The target was a bacterial Rieske domain-containing protein.

Target sequence: MSRWIKLASSAQVEAGKVKIFEASGRRIALCNSEGLFFAVQDVCSHDDGPLGEGRLCGQEIECPRHGARFDIRSGAATRMPAVVAIQVFKTKVQDGDVLVELEDEAVEA

Starting nanobody, numbered sequentially along the chain: QLQLVESGGGLVQAGGSMRLSCAASRNVTNYHVGWHRQAPGKQRELVAKIFGEYIFYADSVKGRFTISRDNTKNTVYLQMNSLKVEDTAVYYCAAFNVRYGLRYWGQGTQVTVSS

Computed backbone of the complex, before any changes:
Amino acid sequence: MSRWIKLASSAQVEAGKVKIFEASGRRIALCNSEGLFFAVQDVCSHDDGPLGEGRLCGQEIECPRHGARFDIRSGAATRMPAVVAIQVFKTKVQDGDVLVELEDEAVEA
Amino acid sequence: QLQLVESGGGLVQAGGSMRLSCAASRNVTNYHVGWHRQAPGKQRELVAKIFGEYIFYADSVKGRFTISRDNTKNTVYLQMNSLKVEDTAVYYCAAFNVRYGLRYWGQGTQVTVSS
């Protein structure tokens, strides 16, 4: 089951910037790419470093530790040492708020 | 909730070996499972991680530490060889579920390497 949760006000992240926010136990890096918002997991798939402490380079987020890069739309790894994709969360802007779609963890068989 | 229980830590002489275990309360096939360590006065750092067939090692431990998993026991191991005093730290097991974006931590186990 999924639900939409306010992650941040759209004013909290300037164009070309990324910031970390927490929602429902997750740390999420919110990227503003030319006025469009993209939400990705904060955990770098290479070294578990905090992606949201890195920088936004066009359509890619760069981890501050080893310079791994990921596409903010798809989560695909785009620059070594990253090889495993990261999670991307759906976003929408409603009344000046950036909402993110989150799925609750199911009980696994 | 996913629970992680570390075991195997303790005191060892430099040059020695030690094996840490991280037992998960359920299947972690879809998780990145790794070992982080935090020495006094230092930031917590990832030392090894396993996800499916993907394995990562920090440069400081490459060639000395080996991570492995036993999916039948829901357990991830860290074999530490040729231990150095610099390896002294609290070692934490962590599991990150990519689908949900959630990370879980164990309580930590102390590893002390004496010279």
């Amino acid at each position: 089951m999924s639900r939409w949760i306010k992650l941040a006000s759209s004013a909290q992240v300037e164009a070309g910037k990324v910031k970390i926010f927490e929602a429902s136990g997750r740390r999420i890096a919110l990227c503003n790419s030319e006025g469009l918002f993209f939400a990705v997991q904060d955990v770098c798939s290479h070294d578990d470093g905090p992606l949201g402490e890195g920088r936004l380079c066009g359509q890619e987020i760069e981890c501050p530790r080893h310079g791994a890069r990921f596409d903010i739309r798809s989560g695909a790894a785009t620059r070594m040492p990253a090889v495993v994709a990261i999670q991307v969360f759906k976003t929408k802007v409603q009344d000046g708020d950036v909402l993110v779609e989150l799925e609750d963890e199911a009980v696994e068989a | 909730q996913l629970q992680l229980v570390e075991s195997g830590g303790g005191l060892v002489q430099a040059g020695g070996s030690m094996r840490l275990s991280c037992a998960a309360s359920r299947n972690v096939t879809n998780y990145h499972v790794g070992w982080h360590r935090q020495a006094p006065g230092k930031q917590r750092e990832l030392v090894a991680k396993i996800f499916g067939e993907y394995i990562f090692y920090a440069d400081s431990v490459k060639g000395r530490f080996t991570i492995s998993r036993d999916n039948t026991k829901n357990t991830v191991y860290l074999q530490m060889n040729s231990l150095k005093v610099e390896d002294t730290a609290v070692y934490y097991c962590a599991a990150f579920n990519v689908r949900y974006g959630l990370r879980y931590w164990g309580q930590g186990t102390q590893v002390t390497v004496s010279s």

All structures and binding effects described here were predicted computationally, and none was measured.

The first round substituted Phe96Leu in CDR3 of the binder, where the phenylalanine lay against target Gln41 and Val43. Predicted binding was essentially unchanged, and the starting design remained the parent sequence. Leucine kept the Val43 contact but not the one with Gln41, suggesting that a smaller hydrophobic side chain sufficed in this background.

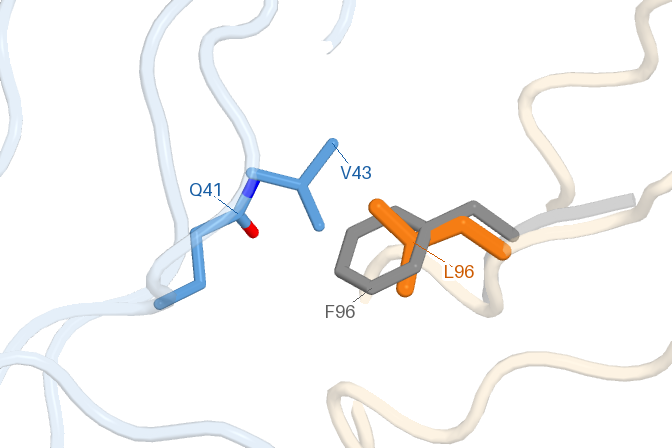
Phe96Leu beside target Gln41 and Val43, with the old side chain in gray, the new one in orange and target residues in blue. The close-ups each come from a single predicted structure, whose polar contacts are dashed; the text goes by what most predictions agree on, which may be fewer bonds.

Round two combined Tyr31His + Val98His + Gly101Glu. Binder Tyr31, in CDR1, had hydrogen-bonded to target Glu105, while in CDR3 Val98 lay against target Gln87 and Gly101 grazed target Arg26 and Phe89. The combination was expected to hurt and was dropped. The variant could not be placed reliably on the target, and no single substitution could be blamed.

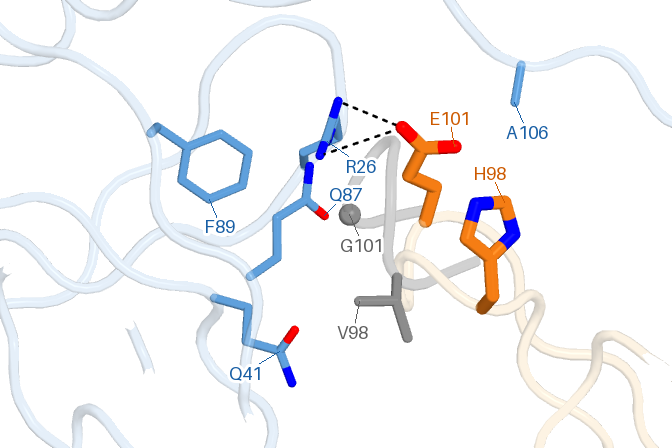
Gly101Glu and Val98His near target Arg26, Gln41, Gln87 and Phe89.

In round three, Arg103Leu replaced a CDR3 arginine that touched target Val43 and formed a salt bridge with target Asp48. This was expected to hurt binding, so arginine stayed. No dependable structure emerged, but leucine cannot pair with a carboxylate, making the lost charge a plausible cause.

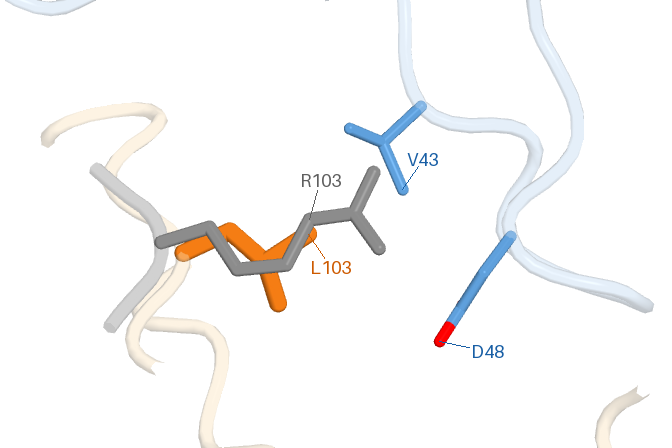
Arg103Leu with target Val43 and Asp48.

Round four tested Lys49His in CDR2, where lysine formed a salt bridge with target Asp48 and a hydrogen bond to the backbone of target Ser45. Expected to hurt, the substitution was not kept. Its geometry was uncertain, although histidine, shorter and mostly neutral, probably could not replace the lysine's charged tip.

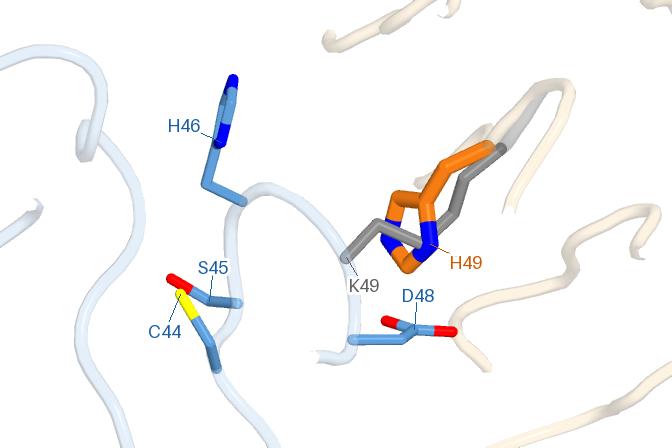
Lys49His overlaid on the parent pose, with target Cys44, Ser45, His46 and Asp48.

Round five introduced His32Phe at a CDR1 position resting on target Val84. The change was expected to help, and the variant became the parent sequence. Phenylalanine touched target Ser45 as well as Val84. Elsewhere, binder Tyr54 gained contact with target His46 and binder Asn97 a hydrogen bond to target Glu105, while framework His36 stopped packing against target Asp48. A larger, nonpolar ring probably suited the valine better than the polar imidazole had.

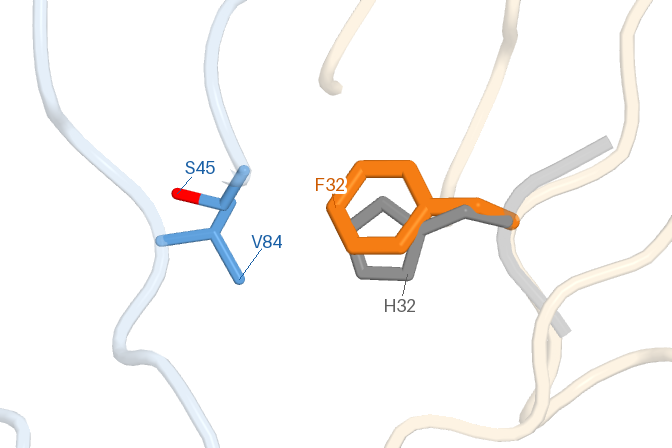
His32Phe with target Ser45 and Val84.

Phe96Leu + Val98Gly + Arg99Pro followed in round six. Binder Phe96 had contacted target Gln41 and Val43, Val98 had brushed target Gln41 and Gln87, and Arg99 had made a backbone hydrogen bond to target Gln87 and a salt bridge with target Glu103. The set was expected to hurt severely and was discarded. No reliable pose was obtained. Proline lacks both a charge and a backbone NH, and together with a flexible glycine it may have distorted CDR3.

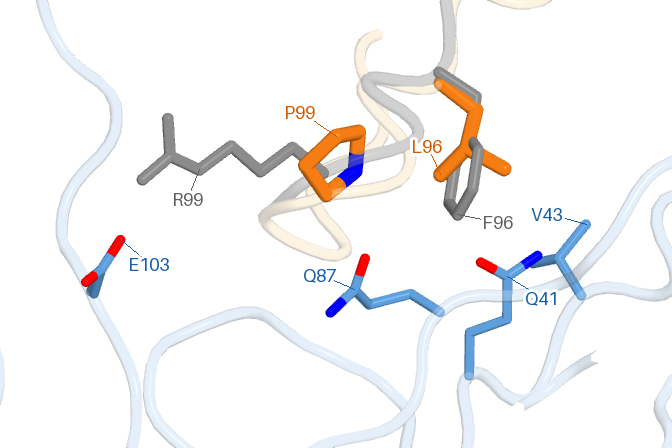
Phe96Leu and Arg99Pro with target Gln41, Val43, Gln87 and Glu103.

Round seven made Phe56Tyr + Phe96Ser + Leu102Asp. On the target, the CDR2 residue Phe56 had covered His46 and Asp47, while the CDR3 residues Phe96 and Leu102 had covered Gln41 with Val43 and Gly25 with Arg26, respectively. These changes were expected to hurt greatly, and the parent sequence stood. The new contacts were unresolved, but making two hydrophobic CDR3 residues polar may have removed important packing.

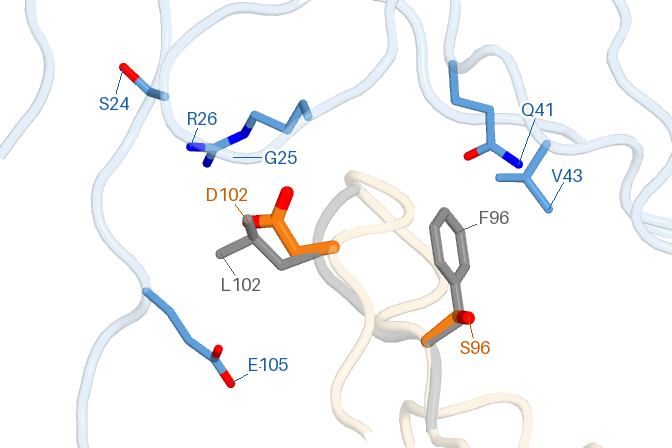
Leu102Asp and Phe96Ser overlaid on the parent pose, near target Gly25, Arg26, Gln41 and Val43.

In round eight, Phe51Asp altered a CDR2 ring that lay against target Val84. This alone was expected to hurt badly and was rejected. Although the complex could not be modelled with confidence, a carboxylate would probably be costly to bury against valine.

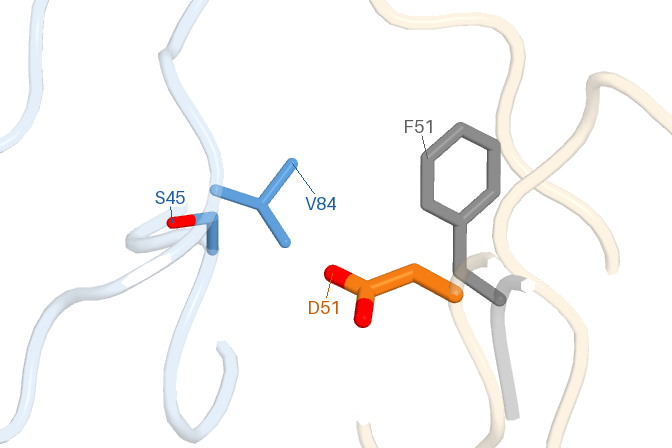
Phe51Asp overlaid on the parent pose, with target Ser45 and Val84.

Round nine examined Phe96Leu + Val98Ile + Tyr100Thr. Binder Phe96 had met target Gln41 and Val43, and Val98 had skimmed target Gln41 and Gln87. Binder Tyr100 had lain along target Glu103, Asp104 and Glu105, its backbone hydrogen-bonded to target Arg26. The trio was expected to hurt and was set aside. Leucine touched only Val43, isoleucine scarcely reached Gln87, and threonine kept the backbone bond but packed only against Glu105. Binder Arg103 also lost contact with Val43. Thinner packing across CDR3 was a likely explanation.

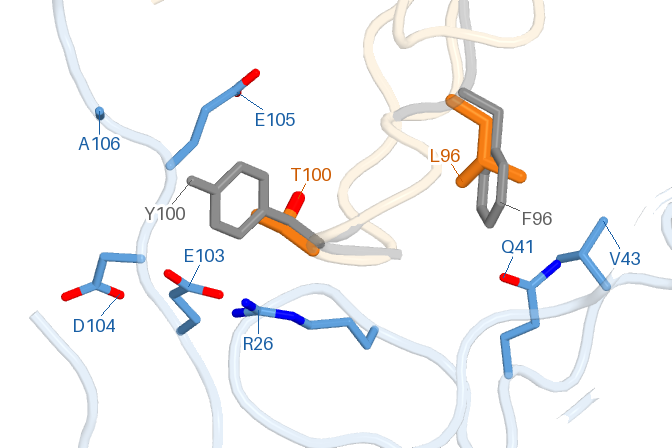
Tyr100Thr and Phe96Leu with target Arg26, Gln41, Val43 and Glu103 to Ala106.

Round ten comprised Lys49Leu + Tyr54His + Tyr104Arg. Binder Lys49 had paired with target Asp48 and hydrogen-bonded to the target backbone at Cys44 and Ser45. Tyr54, in CDR2, had bonded to the backbone of target His46 and lain against His46, Val83 and Val84, while Tyr104, in CDR3, had hydrogen-bonded to target Glu105. Together they were expected to hurt substantially, and none was retained. No trustworthy arrangement was found. Losing the lysine probably contributed, given round four, but its share could not be separated.

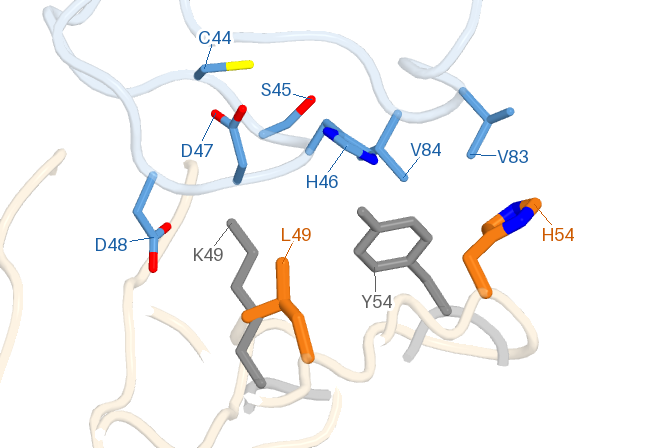
Tyr54His and Lys49Leu with target Cys44 to Asp48, Val83 and Val84.

Round eleven joined Phe56Tyr + Asn97Ser + Tyr100Thr. Binder Phe56 had rested on target His46 and Asp47, and Asn97 had hydrogen-bonded to target Glu105. Binder Tyr100 had spanned target Glu103 to Glu105, with a backbone bond to target Arg26. This set was expected to help, and all three entered the parent sequence. Tyr56 kept the old packing and Thr100 the backbone bond. Binder Ser97, Thr100 and Tyr31 now hydrogen-bonded to target Glu108, the latter two also packing against it, and the backbone of binder Gly101 bonded to target Gln87. In exchange, the binder's Arg26 and Tyr31 lost their links to target Glu105, and its Arg103 left target Val43. The shift toward Glu108 may have been beneficial, though this round isolated no substitution.

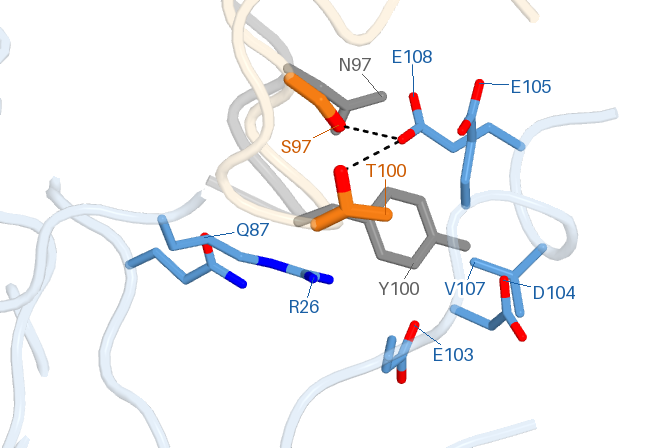
Tyr100Thr and Asn97Ser near target Arg26, Gln87, Glu105 and Glu108.

Round twelve applied Phe96Leu to the new parent sequence, in which the ring still touched target Gln41 and Val43. Here it was expected to hurt, and phenylalanine was kept. Leucine again contacted only Val43, just as in the neutral first round, so these contacts did not explain the difference. The rearranged loop may have relied more on the full ring.

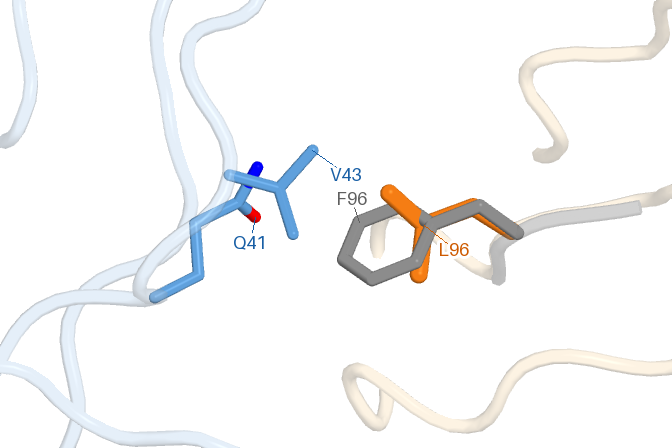
Phe96Leu with target Gln41 and Val43.

In round thirteen, Phe32His restored the original residue where phenylalanine lay against target Ser45 and Val84. The reversion was expected to hurt and was not adopted. Histidine touched both residues, but binder Tyr31 lost its packing against target Glu108, Thr100 its hydrogen bond to that glutamate, and Lys49 its bond to the backbone of target Cys44. As in round five, the nonpolar ring appeared to seat the binder better.

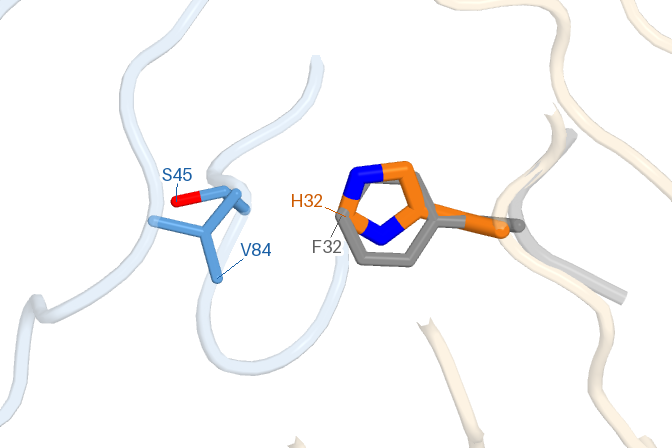
Phe32His with target Ser45 and Val84.

Arg103Tyr, in round fourteen, replaced the binder arginine paired with target Asp48. It was expected to hurt, leaving the parent sequence unchanged. Tyrosine offered Asp48 a hydrogen bond in place of the salt bridge, while binder His36 lost its bond to Asp48 and binder Tyr31 its packing against target Glu108. Taken with round three, this suggested that the site preferred a positive charge to either a hydrophobic group or a neutral donor.

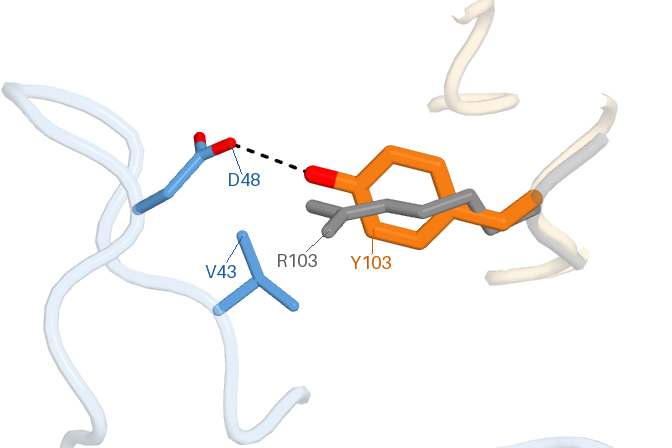
Arg103Tyr with target Val43 and Asp48.

Round fifteen made the reversion Ser97Asn, where serine hydrogen-bonded to target Glu108. Because this was expected to hurt, serine remained. Asparagine bonded to target Glu105, which also engaged the binder's Arg26, Tyr31 and Thr100. Thr100 let go of Glu108, and binder Gly101 lost its bond to target Gln87. Much of the rearrangement in round eleven was thus undone, implying that the shorter serine had contributed to that gain.

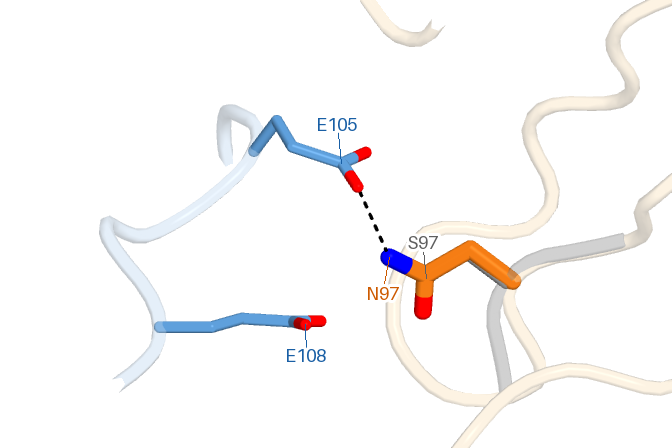
Ser97Asn with target Glu105 and Glu108.

Round sixteen tested Gly101Ala at a CDR3 glycine whose backbone hydrogen-bonded to target Gln87. The added methyl group was expected to help and was carried into the parent sequence. Alanine only grazed target Arg26, Gln41 and Phe89, and the Gln87 bond disappeared, as did the packing of binder Tyr31 against target Glu108 and the bond from binder Lys49 to target Cys44. The contacts did not account for the gain, although alanine may have stiffened the loop.

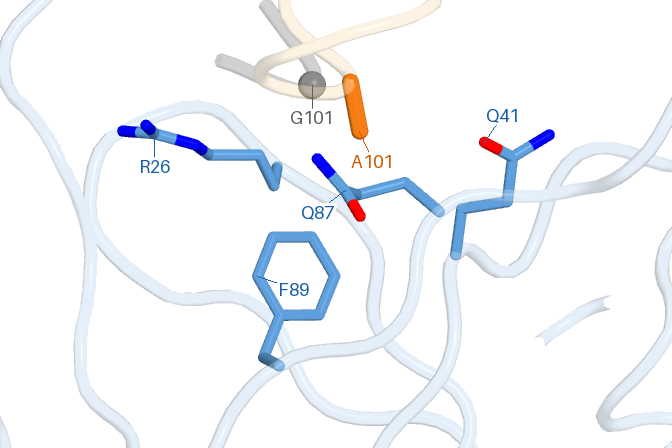
Gly101Ala with target Arg26, Gln41, Gln87 and Phe89.

In round seventeen, Tyr104Trp enlarged a binder ring that both packed against and hydrogen-bonded to target Glu105. It was expected neither to help nor to hurt, and tyrosine stayed. Tryptophan kept the packing without the bond, suggesting that the bond mattered little or that the larger ring compensated.

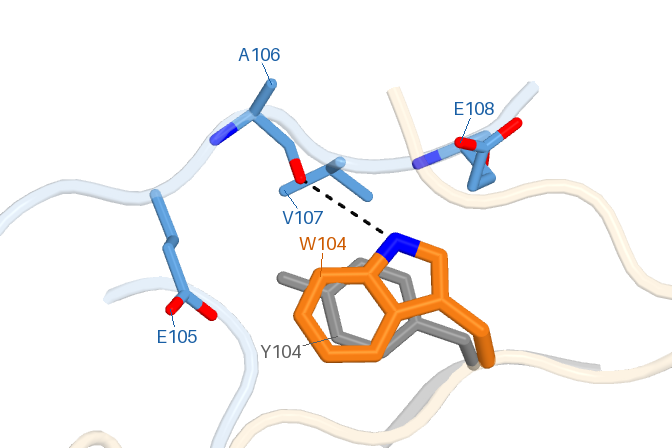
Tyr104Trp with target Glu105 to Glu108.

Round eighteen introduced Lys49Asp, where lysine engaged target Asp48 and the backbone of target Ser45. The charge reversal was expected to hurt severely and was rejected. No credible pose resulted, but an aspartate would presumably both forfeit the salt bridge and be repelled by target Asp47 and Asp48.

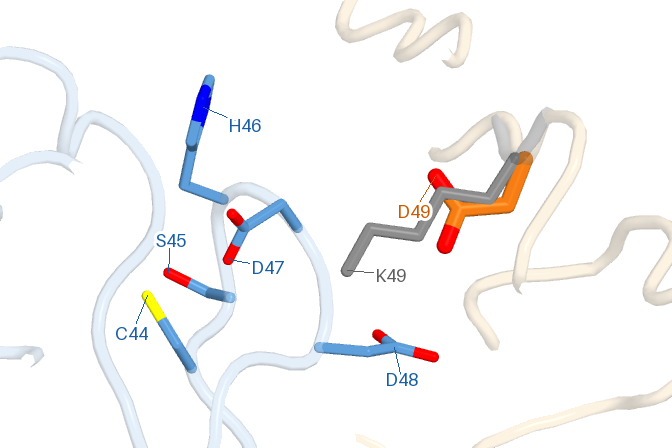
Lys49Asp overlaid on the parent pose, with target Cys44 to Asp48.

Round nineteen combined Phe51Val + Arg99Tyr + Arg103Asp. Binder Phe51 had rested on target Val84, Arg99 had paired with target Glu103 and bonded through its backbone to target Gln87, and Arg103 had paired with target Asp48. The combination was expected to hurt greatly and was not kept. Its placement was uncertain. Reduced packing, the loss of both arginines and a new acid facing Asp48 could all have contributed.

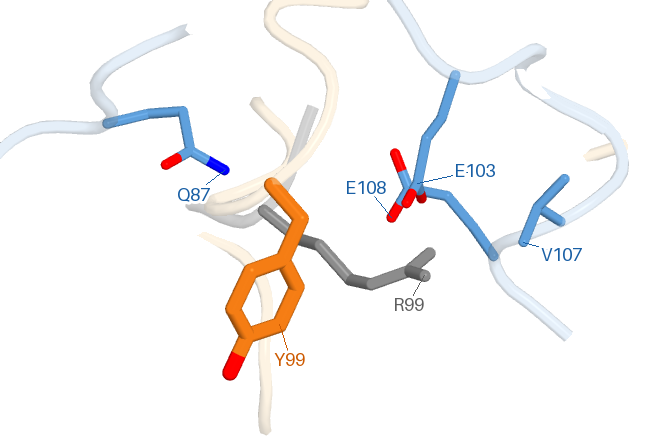
Arg99Tyr with target Gln87, Glu103, Val107 and Glu108.

The best design was therefore that of round sixteen, carrying His32Phe + Phe56Tyr + Asn97Ser + Tyr100Thr + Gly101Ala. It was predicted to bind far better than the starting nanobody, through a confidently modelled interface.

Final sequence: QLQLVESGGGLVQAGGSMRLSCAASRNVTNYFVGWHRQAPGKQRELVAKIFGEYIYYADSVKGRFTISRDNTKNTVYLQMNSLKVEDTAVYYCAAFSVRTALRYWGQGTQVTVSS

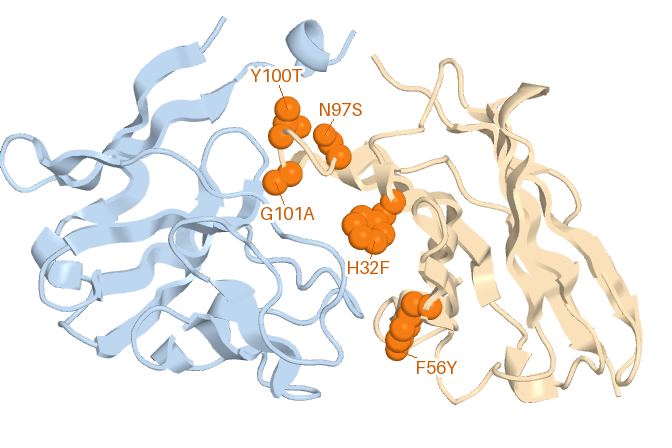
The whole final complex, with the target in pale blue, the binder in pale orange and side chains that differ from the start as orange spheres.

Overall, the predictions favored a binder that met the target's acidic residues with positive charge: Lys49 and Arg103 at target Asp48 and, on evidence from combined substitutions only, Arg99 at target Glu103. They also favored aromatic packing, with binder Phe32, Phe51 and Tyr54 around target Val84 and binder Phe96 on target Gln41 and Val43. Binder Tyr56, Thr100 and Leu102 added contacts, although, like Tyr54, they were never varied alone. Within CDR3, serine was preferred to asparagine at 97 and alanine to glycine at 101, though neither was a main contact in the final complex, and position 104 accepted tyrosine or tryptophan. The predictions argued against neutralizing or reversing the charges facing target Asp48, placing polar or acidic side chains at binder positions 32 and 51, and trimming several CDR3 packing residues at once.